# Mutating a nanobody against HypA

The target is the hydrogenase maturation factor HypA from Actinomycetes.

Target sequence: MHELAIAESIVDAVCDKAVGRRVHRVTLRVGALTAVVPEAMRFCFDLAVEGTVADGAALEIVELPGAASCRSCGATVMLESPILLCSCGSADLAVTAGRELQIVSMEVG

Starting nanobody, numbered sequentially along the chain: QVQLVESGGGLVQAGDSLRLSCAASGLTISFYYMGWFRQAPGREREFVASIDTSGTPTYGTDSVKGRFAISRDNAKNTMYLQMNSLKPEDTAVYYCAATRKDSRGYPTSYWGQGTQVTVSS

Co-folded model of the target and the binder:
């Protein structure tokens, strides 16, 4: 699990965009299929921001569900478990949502 | 001067148990979120487990959850990681970390220097 490396990359991106301004809040969109653990992410974020313009920033995490399209029957499958199986019995799924890991917004000032 | 010192690592066989300790000096762990990370050769340092100030644990992966248990003993100013059913893939340097936010919202963080755990098959 790579939450520390992810947090460091997020902080780097946030600091680059802040252009020297203090960062007060960062909002992340995190998909259910990323295997990112929100509490671990918050801990790692606090470790990563120390000494940067994002020091002291609040981290808001918006969790998104997983979804896939069944290639056999065309149905949309909501992914709430690690088992990727359509109700039609197929395991041939194309993931359409749940792999997001992105900065949605940040507040500076 | 703040120090976090890991101990309890070593060479063990697959299936064995180890208990790691992280002894703190210069800070009072009861005010800190505490955590364990590990780094295998050629890999990035990864999150293993953390424990908040209330004693609530968080674990990184399903393969760690159920085998490892994080705990804290605030009276001894020490955090622990109990590692059971060890596997060769658990071989790594294990680091402890501590973080808290001050009254202004700024985090203060510390890292230990690491203890080697080697699990042979």
């Amino acid at each position: 699990m790579h939450e520390l490396a992810i947090a460091e990359s997020i902080v780097d991106a946030v600091c680059d965009k802040a252009v020297g301004r203090r960062v007060h809040r960062v909002t992340l969109r995190v998909g259910a299929l990323t295997a990112v653990v929100p509490e671990a992410m918050r801990f790692c974020f606090d470790l990563a921001v120390e000494g940067t313009v994002a020091d002291g920033a609040a981290l808001e995490i918006v969790e998104l569900p997983g979804a896939a399209s069944c290639r056999s029957c065309g149905a949309t499958v909501m992914l709430e478990s690690p088992i990727l199986l359509c109700s039609c019995g197929s395991a041939d799924l194309a993931v359409t949502a749940g792999r997001e890991l992105q900065i949605v917004s940040m507040e500076v000032g | 001067q703040v120090q976090l010192v890991e101990s309890g690592g070593g060479l063990v066989q697959a299936g064995d148990s180890l208990r790691l300790s992280c002894a703190a000096s210069g800070l009072t762990i009861s005010f800190y979120y505490m955590g364990w990370f590990r780094q295998a050769p050629g890999r990035e340092r990864e999150f293993v487990a953390s424990i908040d100030t209330s004693g609530t644990p968080t674990y990184g992966t399903d393969s760690v959850k159920g085998r490892f248990a994080i705990s804290r003993d605030n009276a001894k100013n020490t955090m622990y990681l109990q590692m059971n059913s060890l596997k060769p893939e658990d071989t790594a340097v294990y680091y402890c970390a501590a973080t808290r936010k001050d009254s202004r919202g700024y985090p203060t963080s510390y890292w230990g220097q690491g203890t080697q755990v080697t699990v042979s098959s």

All structures and effects on binding described here are computed predictions, not measurements.

1. S109Y is predicted to bind much more weakly than the starting nanobody, which remains the parent. In the binder's CDR3, S109 makes a backbone hydrogen bond to target E50, whereas the mutant cannot be placed reliably on the target. Tyrosine has the same backbone groups, so its bulk may be the problem.

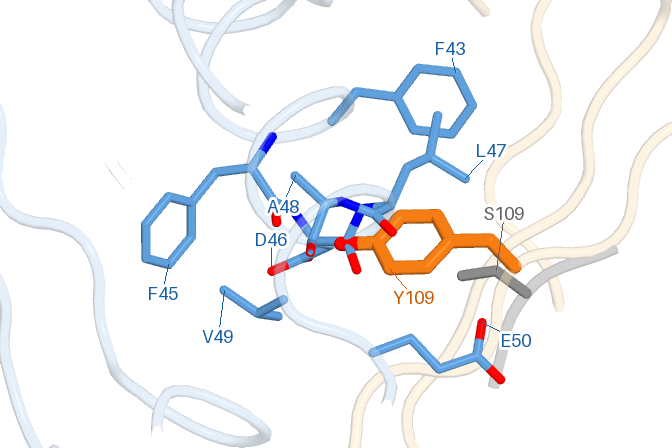
S109Y overlaid on the parent's pose near target D46, L47 and E50, with the old side chain gray, the new one orange and target residues blue. Here and below, any dashes link polar atoms that lie close in one sampled model; the discussion ignores those that don't recur across predictions.

2. Y33F + Y59F + S109G is predicted to impair binding. In the parent, Y33 rests against target F43, Y59 grazes target V37, and S109 bonds to target E50. The mutant loses three hydroxyl groups and probably gains loop flexibility, but its position is too uncertain to show which change matters.

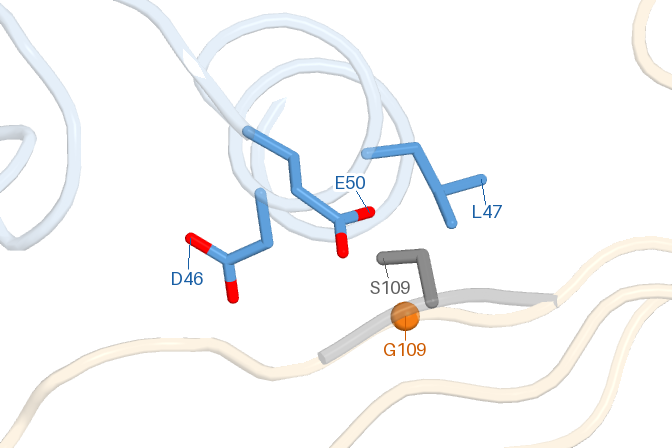
S109G beside target D46, L47 and E50.

3. G35N + T58S + Y106F is predicted to bind far more weakly. The parent's G35 lies at the edge of target F43, T58 meets target E39, and Y106 lies against target R22, D55 and G56. No dependable binding geometry emerges for the mutant, and the three effects cannot be separated.

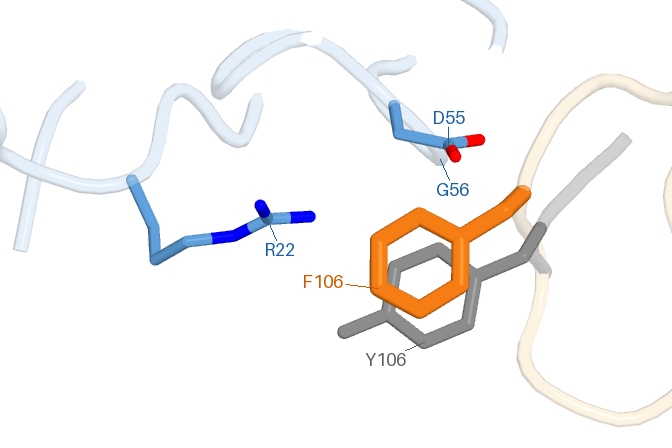
Y106F overlaid on the parent's pose, with target R22, D55 and G56.

4. G35S + Y59D + G105D is predicted to impair binding severely. The original residues only brush target F43, V37 and G56, respectively, and the mutant's placement is unclear. Two new negative charges may suit this acidic surface poorly, though losing either glycine could also be responsible.

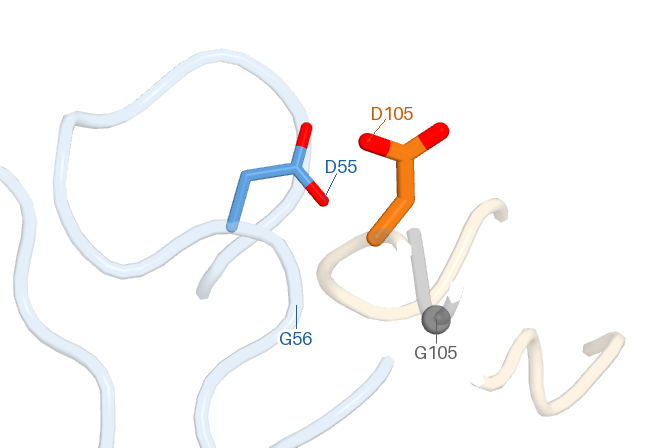
G105D overlaid on the parent's pose, with target D55 and G56.

5. G35R + Y106R + P107S is predicted to bind much more weakly. Alongside the two new arginines, it replaces a CDR3 proline that sits against target D46, V49 and D55. Without a trustworthy model of the complex, the contacts cannot explain the loss.

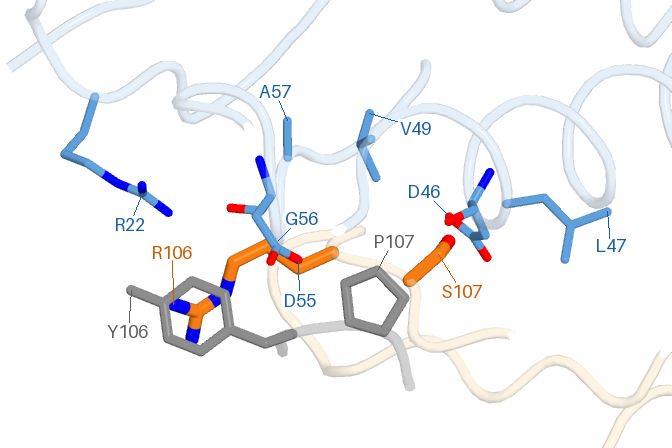
P107S and Y106R overlaid on the parent's pose, near target R22, D46, V49 and D55.

6. G35R alone is predicted to impair binding severely, leaving no well-defined complex. This mutation could therefore account for the previous result by itself. Binder G35 lies close to target F43, and a long, charged side chain probably fits poorly beside that hydrophobic ring.

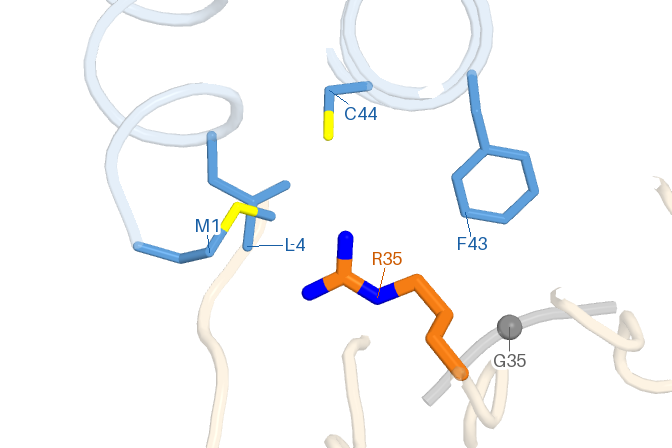
G35R with target M1, L4, F43 and C44.

7. S109I is predicted to bind far more weakly. The parent's backbone bond to target E50 gives way to an uncertain arrangement, as it does with tyrosine. Together, the two single mutants suggest that binder position 109 tolerates large, hydrophobic side chains poorly.

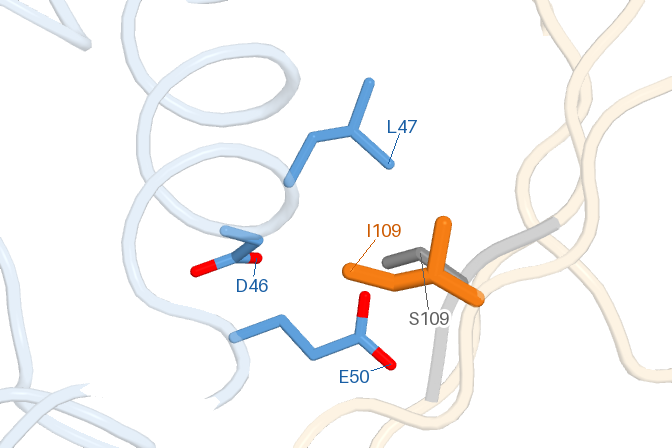
S109I beside target D46, L47 and E50.

8. A97W is predicted to impair binding greatly. The binder's small A97 touches target L47, while the tryptophan version finds no convincing placement. The likely reason is a lack of room, since even a hydrophobic neighbor cannot accept a ring that does not fit.

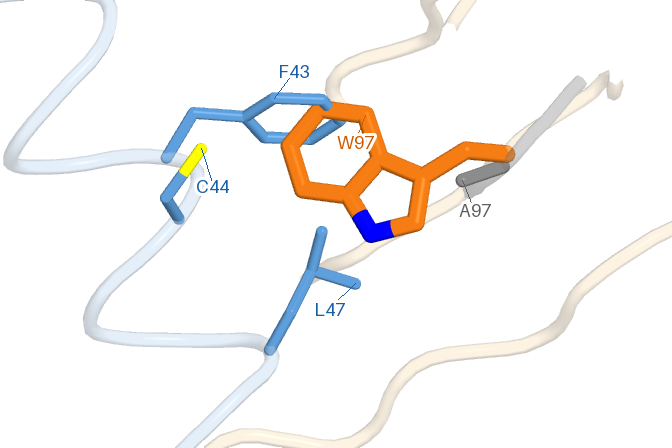
A97W overlaid on the parent's pose, with target F43, C44 and L47.

9. Y33E is predicted to bind much more tightly and becomes the parent. This CDR1 residue contacts target F43 both before and after, so the local contact does not explain the gain. Elsewhere, binder E46 gains a hydrogen bond to the backbone of target M1, binder T61 reaches target A35, and binder S109 adds a hydrogen bond to target E50, while binder P107 leaves target D55. The benefit may come from a small resettling of the whole interface.

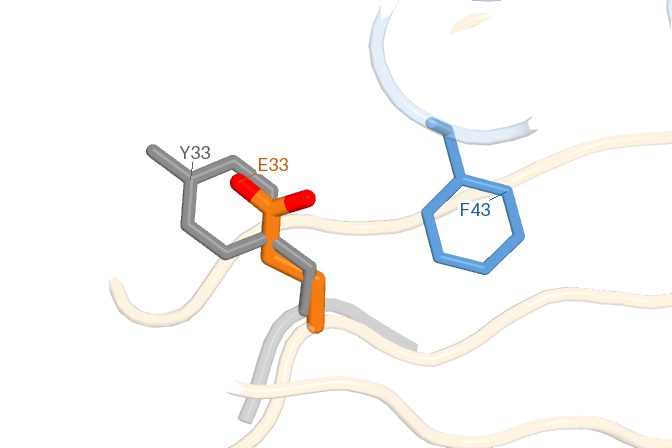
Y33E next to target F43.

10. T99I + K101T + G105S is predicted to bind much more weakly than the new parent. Binder I99 extends its contacts from target F43 to D46 and L47, but T101 only touches target D46 where lysine forms a salt bridge, and position 105 loses its faint contact with target G56. Hydrogen bonds from binder E46 and F47 to target M1 also disappear, as does the contact of T61 with target A35. The lost polar interactions plausibly outweigh the extra packing.

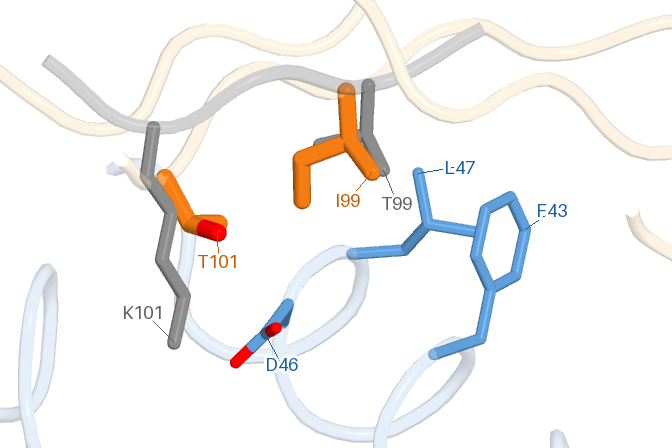
T99I and K101T with target F43, D46 and L47.

11. T99L + K101R + P107S is predicted to improve binding, and all three mutations join Y33E in the parent. Binder L99 covers target F43, D46 and L47, as isoleucine does, but R101 preserves the salt bridge to target D46 and adds a hydrogen bond to the backbone of target A57. Binder S107 trades proline's packing against target D46 and V49 for hydrogen bonds with the D46 backbone and D55, plus contact with E50. Binder T61 and A97 lose touch with target A35 and L47, respectively. Broader packing with the charge pair intact may explain the gain, but no single mutation can take the credit.

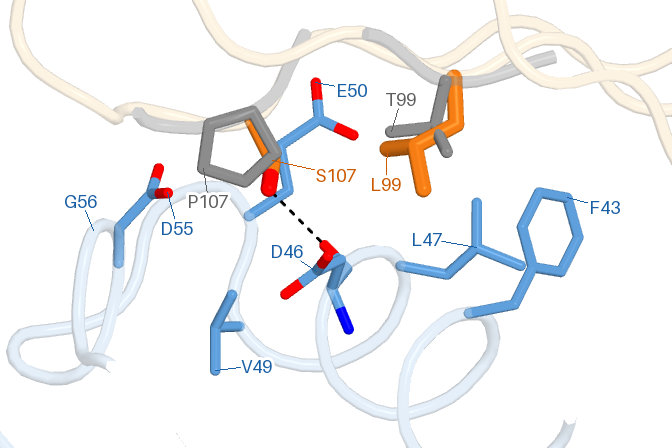
P107S and T99L among target F43, D46, L47, E50 and D55.

12. S107N is predicted to leave binding about the same, so the parent keeps serine. Asparagine retains the backbone bond to target D55 and adds another hydrogen bond to it, while binder R101 reaches target G56. The bond to the target's D46 backbone and the contact with E50 are lost, in what looks like an even trade.

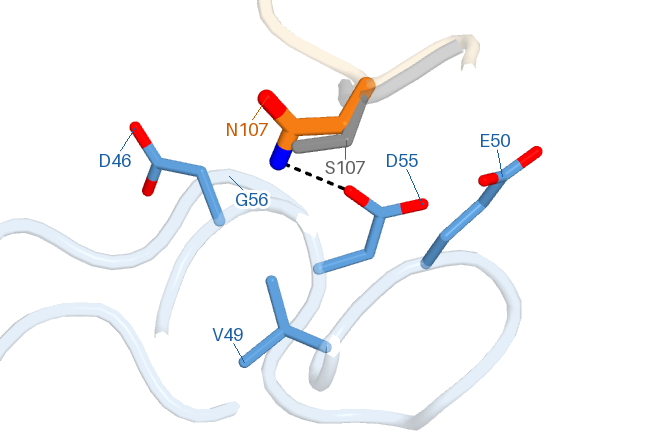
S107N with target D46, E50, D55 and G56.

13. G35N + T58H + L99P is predicted to bind far more weakly. In the parent, T58 lies against target E39 and A40, and L99 spans target F43, D46 and L47. The mutant has no reliable orientation on the target. Proline could distort CDR3 and asparagine could crowd target F43, though neither effect is isolated.

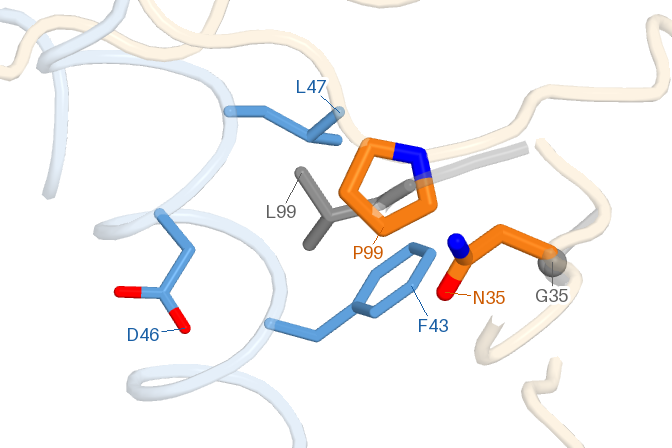
L99P and G35N overlaid on the parent's pose, with target F43, D46 and L47.

14. E33Y + R101K + S103E is predicted to bind about as tightly as the parent and is not kept. Binder Y33 still meets target F43, K101 keeps the salt bridge to target D46 without the bond to A57, and position 103 makes no lasting contact either way. Restoring tyrosine carries no clear net cost here, so the earlier benefit of glutamate may depend on the surrounding sequence.

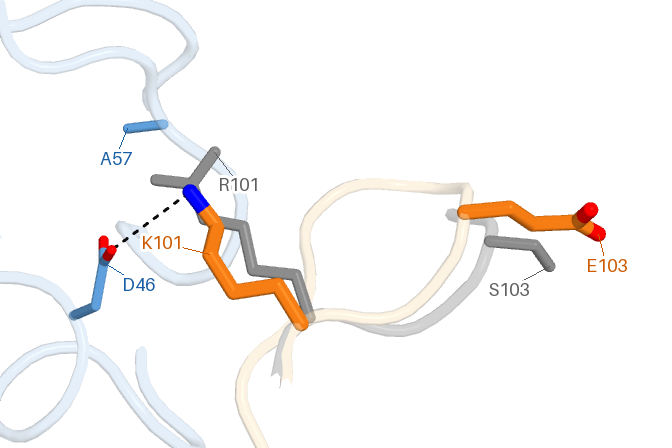
R101K and S103E with target D46 and A57.

15. Y59W + T108N + S109H is predicted to impair binding severely. Binder positions 59 and 108 still only skim target V37 and E50, respectively. H109 keeps the hydrogen bonds to target E50 and adds packing against target L47 and E50. These contacts do not explain the loss, and they show that touching more of the target need not help.

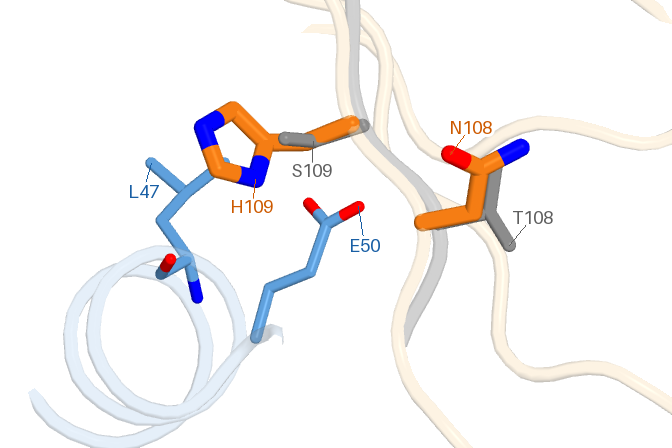
S109H and T108N beside target L47 and E50.

16. S107Y is predicted to leave binding essentially unchanged, and the parent stands. Tyrosine hydrogen-bonds to target D46, lies against target D46, V49 and G56, and keeps the backbone bond to D55. Binder R101 gains contact with target G56 but loses its salt bridge to D46 and its bond to A57, which may cancel what the ring adds.

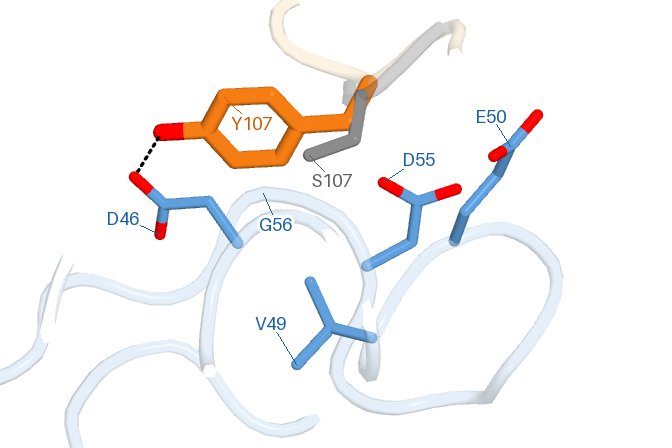
S107Y with target D46, V49, D55 and G56.

The best design is mutant 11, which carries Y33E + T99L + K101R + P107S. It has a confidently modelled interface and is predicted to bind much more tightly than the starting nanobody.

Final sequence: QVQLVESGGGLVQAGDSLRLSCAASGLTISFYEMGWFRQAPGREREFVASIDTSGTPTYGTDSVKGRFAISRDNAKNTMYLQMNSLKPEDTAVYYCAALRRDSRGYSTSYWGQGTQVTVSS

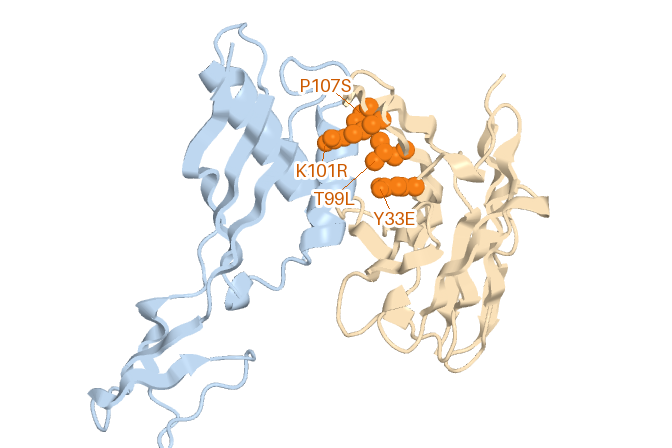
The final complex, with the target pale blue, the binder pale orange and the side chains that differ from the start as orange spheres.

The predictions favor a binder that covers the target's helical hydrophobic patch of L4, F43, C44 and L47 with aromatic and aliphatic side chains. Framework F37, F47 and W111 do this along with CDR3 L99, supported by binder R45, S50 and T58. At binder position 33, beside target F43, glutamate is strongly favored in the starting sequence, though tyrosine can serve in another combination.

Along the target's acidic D46, E50 and D55, the predictions favor polar partners in CDR3: arginine or lysine at 101 for the salt bridge, a small serine at 109, and a hydrogen-bonding residue at 107, where serine, asparagine and tyrosine fare alike. They argue against replacing binder G35, putting bulky side chains at 97 or 109, or giving up the positive charge at 101, although that last change appears only alongside others.